# Mutating a minibinder against antitermination protein Q

The target is antitermination protein Q from Pasteurella multocida.

Target sequence: MTTINRSDVKKMLRKWGHWGNIRFGTEYPSSAPLMYQRQKIAYCSSRCNDAQGMILDQFVSNLACVNEEYRELLVAVYVYQVPLSVISKENDRAERTIRDWLETAELIVLGQIIQNRKTMATLSFLVA

Starting binder: SSRWQRIIARYIVEQFRIAARLLRRLRRVPRGDRRRHRRIRRQLEGQLAWAEALLARFEERVRQ

Modelled complex:
């Protein structure tokens, strides 16, 4: 609880992706078949609340000021859950390269989170 | 960007194609095999729910 790492940011971004789909969450009962059930969507009955979601949404949006590709990558991975192998193929880039972009984007989000103690406190509930 | 929109759209189409394959498998289940029929039907329902959720989110994003 005293430190936030990149793994914590991944958990927050998964919940942010589910929050972005909140208007459709009631359309899909939690009983979706396990074979096609995405753990991030199906097992995350806990989504971030609106305050947390709006904070994370702003931090993701801010990535466009660094590199628009970073914002788009986070959306593809965390909102649409596109596999890195598909992203790699469609961008004609090694999967390692896509993974490096993802790690960089996640660290930029982390940097924004740690700038403000109120923000850290608000978001820390997402990672228990 | 239009490139990322194409990537996401293709992935969503693939989710519907998976559902179509499940439907074809379901139609081939022998009439007496109710357990297999039930299992594949549930898989199909889940896949469709997933694909429709992604499509709905995508349509909202494109509208922005």
């Amino acid at each position: 609880m005293t430190t936030i790492n990149r793994s914590d940011v991944k958990k927050m971004l998964r919940k942010w992706g589910h929050w972005g789909n909140i208007r459709f969450g009631t359309e899909y009962p939690s009983s979706a078949p396990l074979m096609y059930q995405r753990q991030k969507i199906a097992y995350c009955s806990s989504r971030c609340n609106d305050a947390q979601g709006m904070i994370l949404d702003q931090f993701v949006s801010n990535l466009a000021c660094v590199n628009e590709e970073y914002r788009e990558l986070l959306v593809a991975v965390y909102v649409y859950q596109v596999p890195l192998s598909v992203i790699s193929k469609e961008n004609d880039r090694a999967e390692r390269t896509i993974r490096d972009w993802l790690e960089t984007a996640e660290l930029i989000v982390l940097g924004q989170i740690i700038q403000n103690r109120k923000t850290m406190a608000t978001l820390s509930f997402l990672v228990a | 960007s239009s490139r990322w929109q194409r990537i996401i759209a293709r992935y969503i189409v693939e989710q519907f194609r998976i559902a179509a394959r499940l439907l074809r498998r379901l139609r081939r289940v022998p009439r007496g095999d109710r357990r297999r029929h039930r299992r594949i039907r549930r898989q199909l329902e889940g896949q469709l729910a997933w694909a429709e959720a992604l499509l709905a989110r995508f349509e909202e994003r494109v509208r922005q």

All structures and mutation effects here are computed, not measured experimentally.

## Variant 1

Were the binder to take on p.Tyr11Ile, p.Arg42Gly and p.Arg57Ile, the predicted result would be a large loss of binding. In the starting design, Tyr11 on helix 1 hydrogen-bonds to the backbone of target Gln81 and lies against Val82 and Pro83. On helix 2, binder Arg57 rests on target Val79 and Tyr80, while Arg42 only grazes target Pro33.

The variant has no reliable pose, so blaming the missing tyrosine hydroxyl is only a guess. The starting design remains the template, the best design so far and the base for the next mutations.

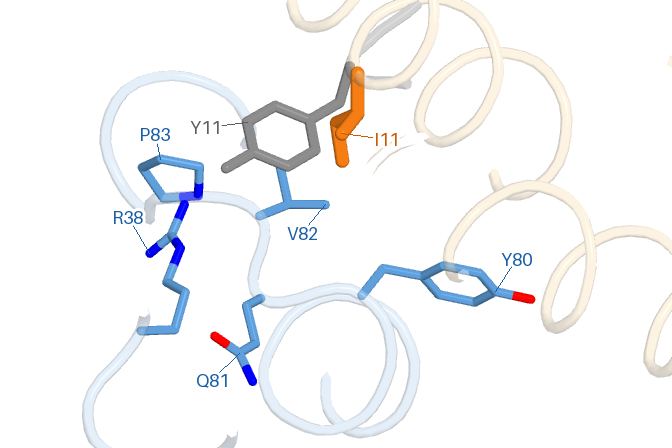
Close-up of p.Tyr11Ile overlaid on the starting pose, with the old side chain gray, the new one orange, and target residues including Gln81, Val82 and Pro83 blue. Here and below, any dashes link polar atoms that lie close in one sampled model; the text follows the consensus of the predictions, so the two can differ.

## Variant 2

Carrying p.Arg3Ser, p.Ile7Arg and p.Arg57Asn, the binder is predicted to bind like the template, which is kept. Position 3 loses its salt bridge to target Glu69 and hydrogen bond to Asn91. The binder also docks differently: position 7 leaves target Glu90 for Met54, and Asn57 hydrogen-bonds to target Asp50. The tie therefore says little about how much the original contacts matter.

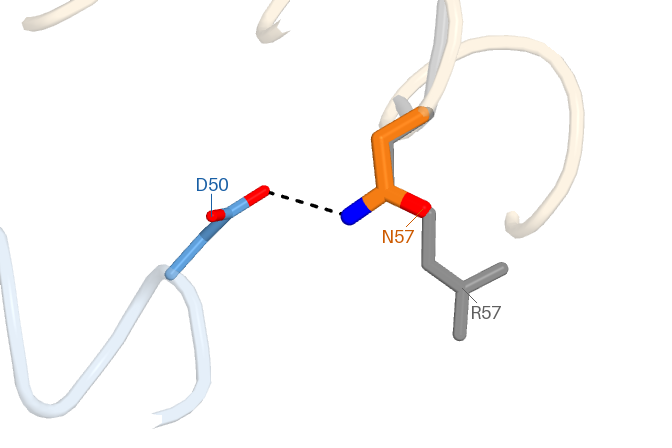
The p.Arg57Asn site beside target Asp50, with the old binder overlaid on the new pose.

## Variant 3

The predicted affinity of the p.Tyr11His, p.Leu44Ala variant rises above the template's. His11 keeps the tyrosine's packing and hydrogen-bonds to the backbone of target Tyr80 as well as Gln81. The compact imidazole plausibly fits this stretch of backbone better.

The pose shifts, bringing binder Leu22 and Gln47 to target Leu34 and binder Trp50 to target Tyr28, while binder Ile8 leaves target Ala76. Position 44 has no lasting contact either way, so histidine is the likelier cause, though it is not tested alone. This variant becomes the template.

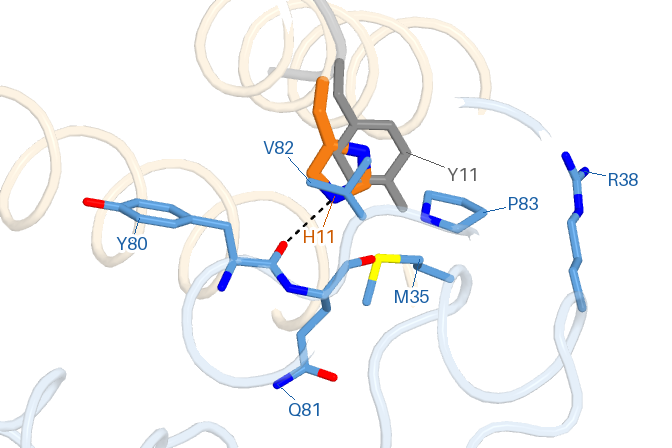
The p.Tyr11His site with target Tyr80, Gln81, Val82 and Pro83.

## Variant 4

The binder with p.Ala56Leu, p.Arg57Lys and p.Phe58Gln is modelled as a comparable hit to the template and is not adopted. Lys57 preserves the arginine's hydrogen bond to the backbone of target Gly20, but loses the one to Asn21 and sits near the target's positive Arg23. Gln58 trades packing against target Tyr80 for a hydrogen bond to it, and Leu56 finds no steady partner. These gains and losses may cancel.

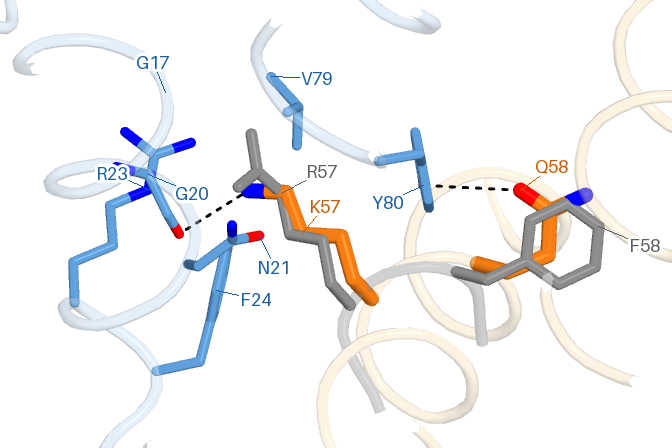
The p.Arg57Lys and p.Phe58Gln sites with target Gly20, Asn21, Arg23 and Tyr80.

## Variant 5

With p.Ile8Val, p.Gly46Asp and p.Ala49Leu, this binder is expected to grip the target about the same, so the template stays. Val8 still reaches target Tyr80, suggesting that a smaller branched side chain suffices. Binder positions 46 and 49 only skim target Pro29 beforehand. Afterwards, Asp46 has no stable contact and Leu49 just brushes target Met35.

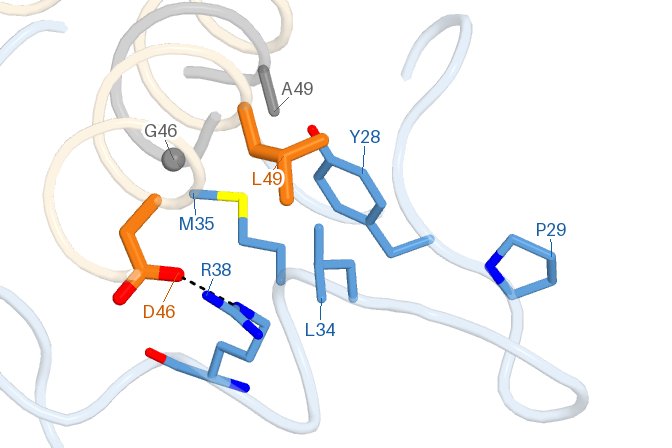
The p.Ala49Leu and p.Gly46Asp sites near target Pro29, Leu34 and Met35.

## Variant 6

The change is p.Ser1Leu with p.Arg21Lys, and the computed hold on the target is neither tighter nor looser. The binder's first residue loses its backbone hydrogen bond to target Glu72, while Ile8 regains target Ala76. Binder position 21 stays out of contact. The terminal hydrogen bond looks dispensable, and the template is unchanged.

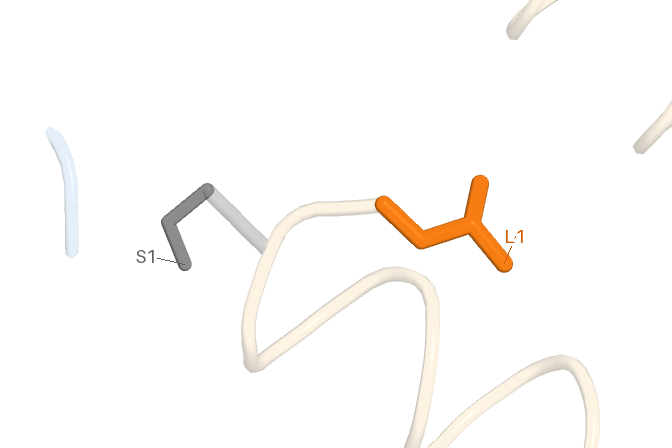
The p.Ser1Leu site, with the old binder overlaid on the new pose and no target residue near enough to draw.

## Variant 7

Were the binder to take on p.Phe58Arg and p.Arg61Gly, the expected result would be essentially no change in binding. Arg58 still lies against target Tyr80 and adds a backbone hydrogen bond to it. Gly61 removes a positive charge near target Arg71, but binder Arg57 now approaches target Arg23, perhaps exchanging one repulsion for another. Neither mutation is kept.

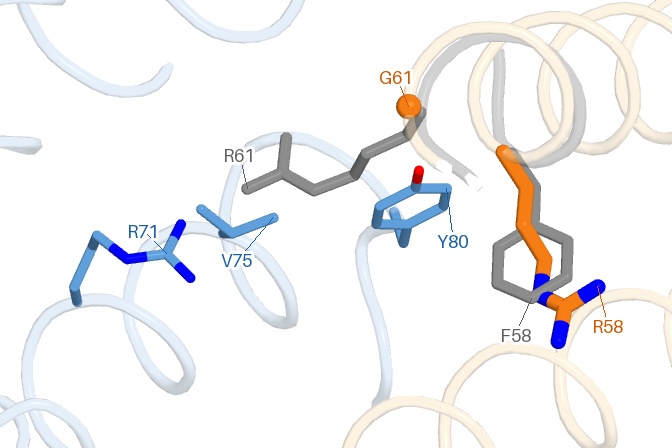
The p.Arg61Gly and p.Phe58Arg sites with target Arg71, Val75 and Tyr80.

## Variant 8

Carrying p.Ile7Ser, p.Leu54Pro and p.Arg61Leu, the binder is predicted to bind far worse than the template and is dropped. In the template, Ile7 rests on target Glu90 and Leu54 on target Tyr80. No dependable pose emerges for the variant. Proline is the natural suspect, because it lacks the backbone amide hydrogen that helix 2 needs, but the other mutations may contribute.

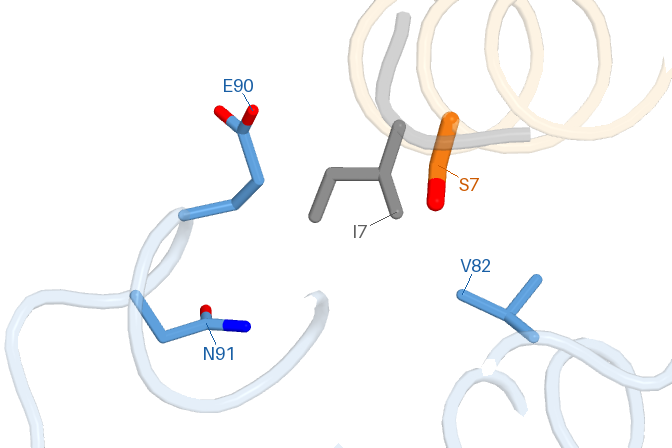
The p.Ile7Ser site overlaid on the template's pose, with target Val82, Glu90 and Asn91.

## Variant 9

The computed affinity of the p.Gln47Arg, p.Ala49Asn, p.Phe58Leu variant sinks below the template's. Arg47 loses the glutamine's hydrogen bond to the backbone of target Leu34, Asn49 has no steady partner, and Leu58 hardly reaches target Tyr80. As the pose shifts, binder Ile12 also leaves that tyrosine. Thinner packing around it may explain the loss, and the template stands.

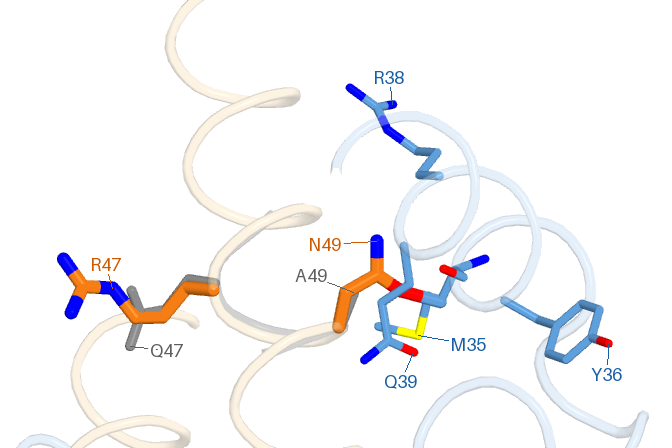
The p.Gln47Arg and p.Ala49Asn sites near target Met35, Tyr36, Arg38 and Gln39, with the old binder overlaid on the new pose.

## Variant 10

The binder with p.Arg3Lys, p.Arg61Asp and p.Arg63Ala is predicted to be a stronger hit than the template. Lys3 retains the links to target Glu69 and Asn91 and adds packing against the latter. Asp61 removes the like-charge pairing with target Arg71 and hydrogen-bonds to target Tyr80, as the backbone of binder Phe58 now does. Position 63 makes no lasting contact.

Removing the arginine at 61 brings no net gain in variant 7, so the new contacts may be what matters. All three mutations enter the template.

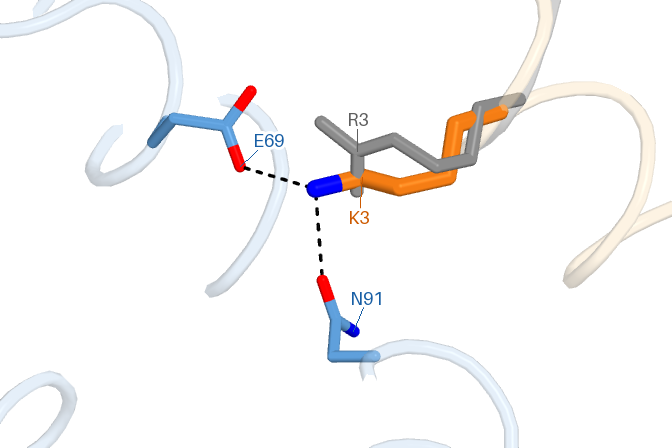
The p.Arg3Lys site with target Glu69 and Asn91.

## Variant 11

With p.Val29Thr and p.Ala53Ile, this binder is modelled to grip the target better. Ala53 on helix 2 scarcely reaches target Asn21, Phe24 and Gly25, whereas isoleucine settles against all of them and Tyr28. Binder position 29 is in a loop and has no steady contact either way. The gain most likely comes from hydrophobic bulk filling an underused space, and both mutations carry forward.

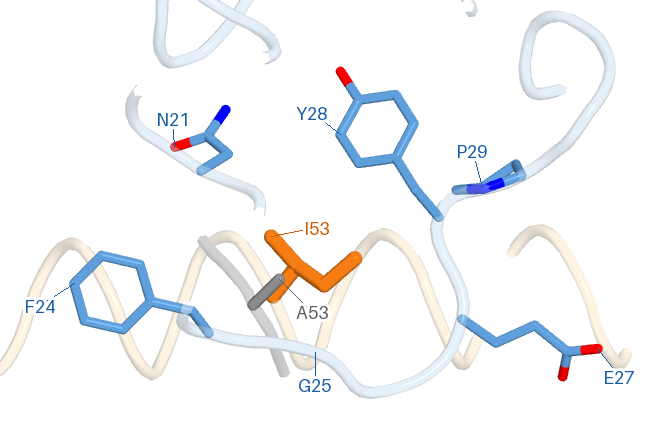
The p.Ala53Ile site with target Asn21, Phe24, Gly25 and Tyr28.

## Variant 12

The change is p.Arg10Pro, p.Phe58Leu and p.Asp61Asn, and the predicted hold is much looser. Pro10 gives up the arginine's salt bridge to target Glu90 and may distort helix 1. Leu58 and Asn61 retain their hydrogen bonds to target Tyr80, but the phenylalanine's packing is gone. Binder Glu60 also loses its salt bridge to target Arg23. These costs cannot be separated, and the variant is discarded.

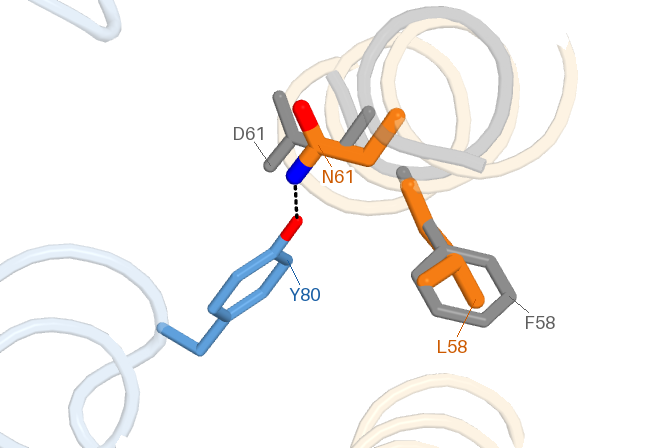
The p.Phe58Leu and p.Asp61Asn sites with target Tyr80.

## Variant 13

Were the binder to take on p.Lys3Ser and p.His11Asn, the computed result would be a loss of binding. Ser3 no longer engages target Glu69 or Asn91, as expected of a short, neutral side chain. Asn11 still hydrogen-bonds to the backbone of target Tyr80 but misses Gln81. Either loss could be responsible, and the template keeps lysine and histidine.

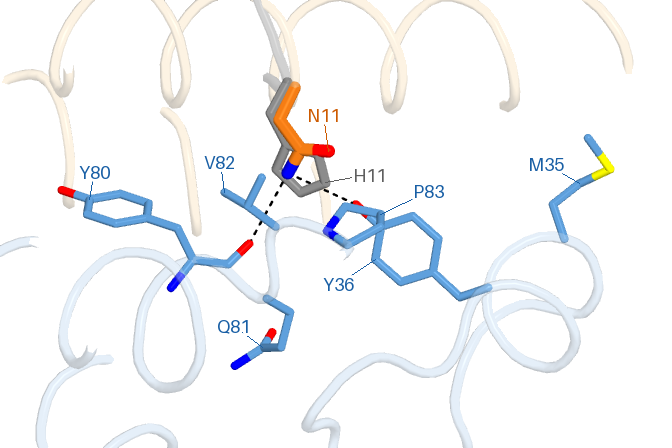
The p.His11Asn site with target Tyr80, Gln81 and Val82.

## Variant 14

Carrying p.Ile8Arg and p.Ala56Phe, the binder is expected to bind worse than the template and is set aside. Arg8 keeps contact with target Tyr80 and gains a salt bridge to Glu72, but comes close to the target's Arg71. Phe56 touches target Phe24, as the alanine does.

The pose shifts, pulling binder Ile53 off target Phe24 and breaking binder Arg57's hydrogen bonds to target Gly20 and Asn21. The added bulk may displace more than the salt bridge repays.

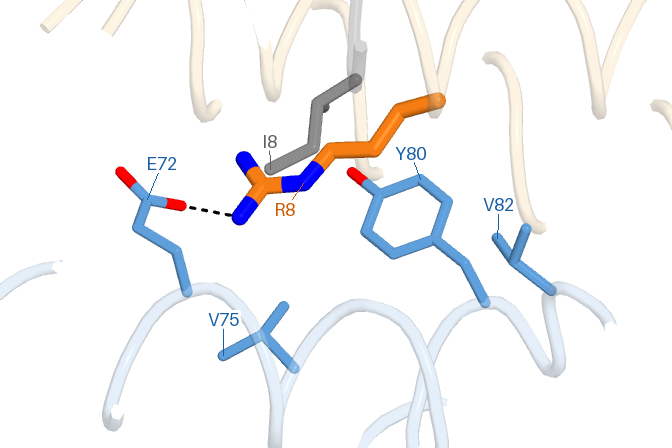
The p.Ile8Arg site with target Glu72, Val75, Tyr80 and Val82.

## Variant 15

The modelled affinity of the p.Ser1Arg, p.Trp50Tyr variant stays about level with the template's. Binder Trp50 spans target Tyr28, Pro29, Pro33, Tyr36 and Gln81. Tyrosine covers target Pro33, Met35 and Tyr36 and hydrogen-bonds to Gln81, which may compensate for its smaller ring. Position 1 again lets go of target Glu72 without evident cost. The template is retained.

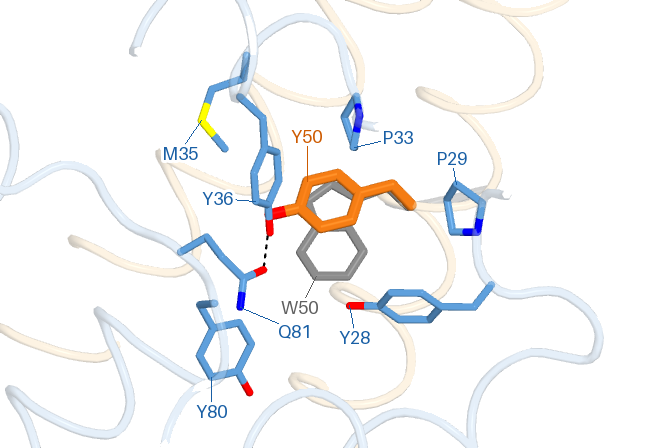
The p.Trp50Tyr site with target Tyr28, Pro33, Met35, Tyr36 and Gln81.

## Variant 16

The binder with p.Asp33Ala and p.Glu60Ser is a comparable predicted hit to the template, which stays in place. Ser60 still touches target Phe24 but forfeits the salt bridge to Arg23, and binder loop position 33 remains out of contact. That salt bridge seems to add little, as is common when water competes for the charges.

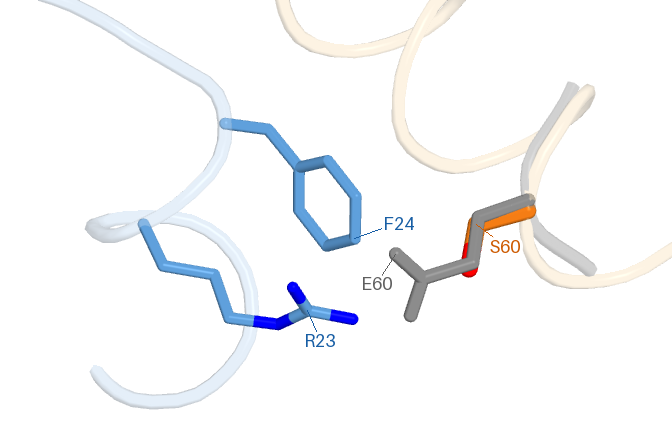
The p.Glu60Ser site with target Arg23 and Phe24.

## Variant 17

With p.Leu22Ala, p.Ala49Leu and p.Ala56Leu, this binder is predicted to grip the target about the same. Position 22 loses a faint touch on target Leu34. Leu49 now lies against target Ala32 and Tyr36, and Leu56 reaches target Tyr28 as well as Phe24. The contacts do not explain why this extra packing brings no gain. None of the mutations is kept.

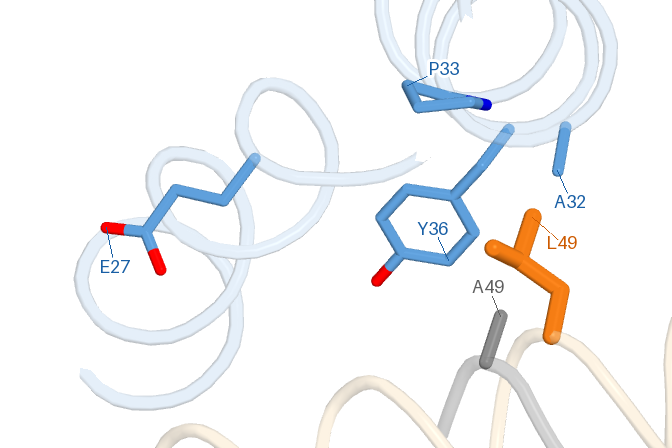
The p.Ala49Leu site with target Glu27, Ala32, Pro33 and Tyr36.

## Variant 18

The change is p.His11Ile with p.Gln15Leu, and the modelled hold is looser. Ile11 meets target Met35, Val82 and Val86, and Leu15 turns a marginal contact into packing against target Pro33 and Met35. However, the histidine's hydrogen bonds vanish and binder Ile12 leaves target Tyr80. Hydrophobic contact appears to be a poor substitute for satisfying the target's backbone here, and the template stays.

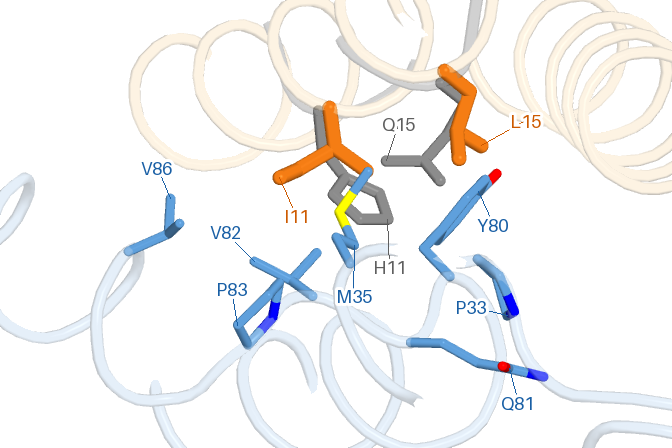
The p.His11Ile and p.Gln15Leu sites with target Pro33, Met35, Tyr80, Gln81 and Val82.

## Variant 19

Were the binder to take on p.Lys3Asp, p.Ile12Phe and p.Phe58Leu, the predicted result would be a large loss of binding. There is no trustworthy pose to inspect. Judging from the template, Asp3 would face target Glu69 with a like charge, and the other mutations would reshape the packing around target Tyr80 from both helices. The variant is not adopted.

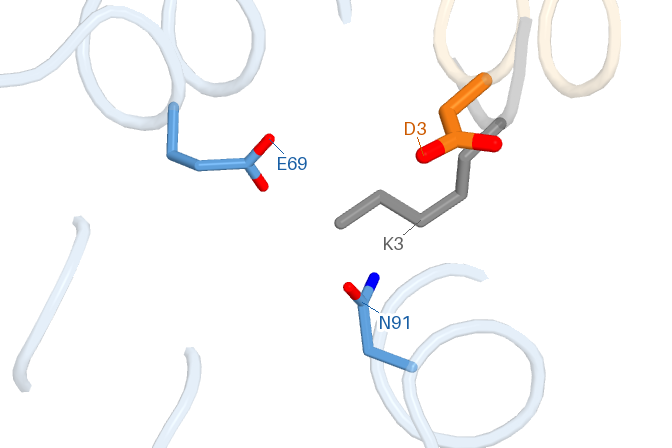
The p.Lys3Asp site overlaid on the template's pose, with target Glu69 and Asn91.

## The final design and what the target wants

The best design is variant 11, which has a confidently modelled interface and is predicted to bind far better than the start. It carries p.Arg3Lys, p.Tyr11His, p.Val29Thr, p.Leu44Ala, p.Ala53Ile, p.Arg61Asp and p.Arg63Ala.

Final sequence: SSKWQRIIARHIVEQFRIAARLLRRLRRTPRGDRRRHRRIRRQAEGQLAWAEILLARFEEDVAQ

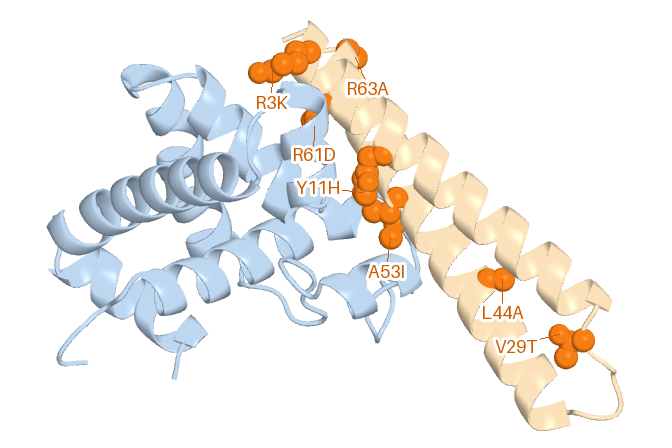
The final complex, with the target pale blue, the binder pale orange, and side chains that differ from the start as orange spheres.

The predictions favor surrounding target Tyr80 from both helices, with binder Ile8, Ile12, Leu54, Arg57 and Phe58 packing against it and Asp61 supplying a hydrogen bond. Valine at 8, lysine at 57, and glutamine or arginine at 58 appear tolerated.

On helix 1, they favor histidine at 11 to bond with the target's backbone, and a long positive side chain at 3 for target Glu69 and Asn91. Binder Ile7 and Arg10 engage target Glu90. Binder Trp4 nestles against target Leu73, Ala76 and Ile87, although no variant tests it. On helix 2, they favor an aromatic ring at 50 and a branched hydrophobic residue at 53, against target Phe24 and Tyr28.

The predictions argue against proline within the helices, isoleucine at 11, aspartate at 3, leucine at 58, and large residues at 8 and 56 together. Each warning comes from combined mutations, so it remains an inference. Overall, they favor adding contacts while preserving the packing and hydrogen bonds around target Tyr80.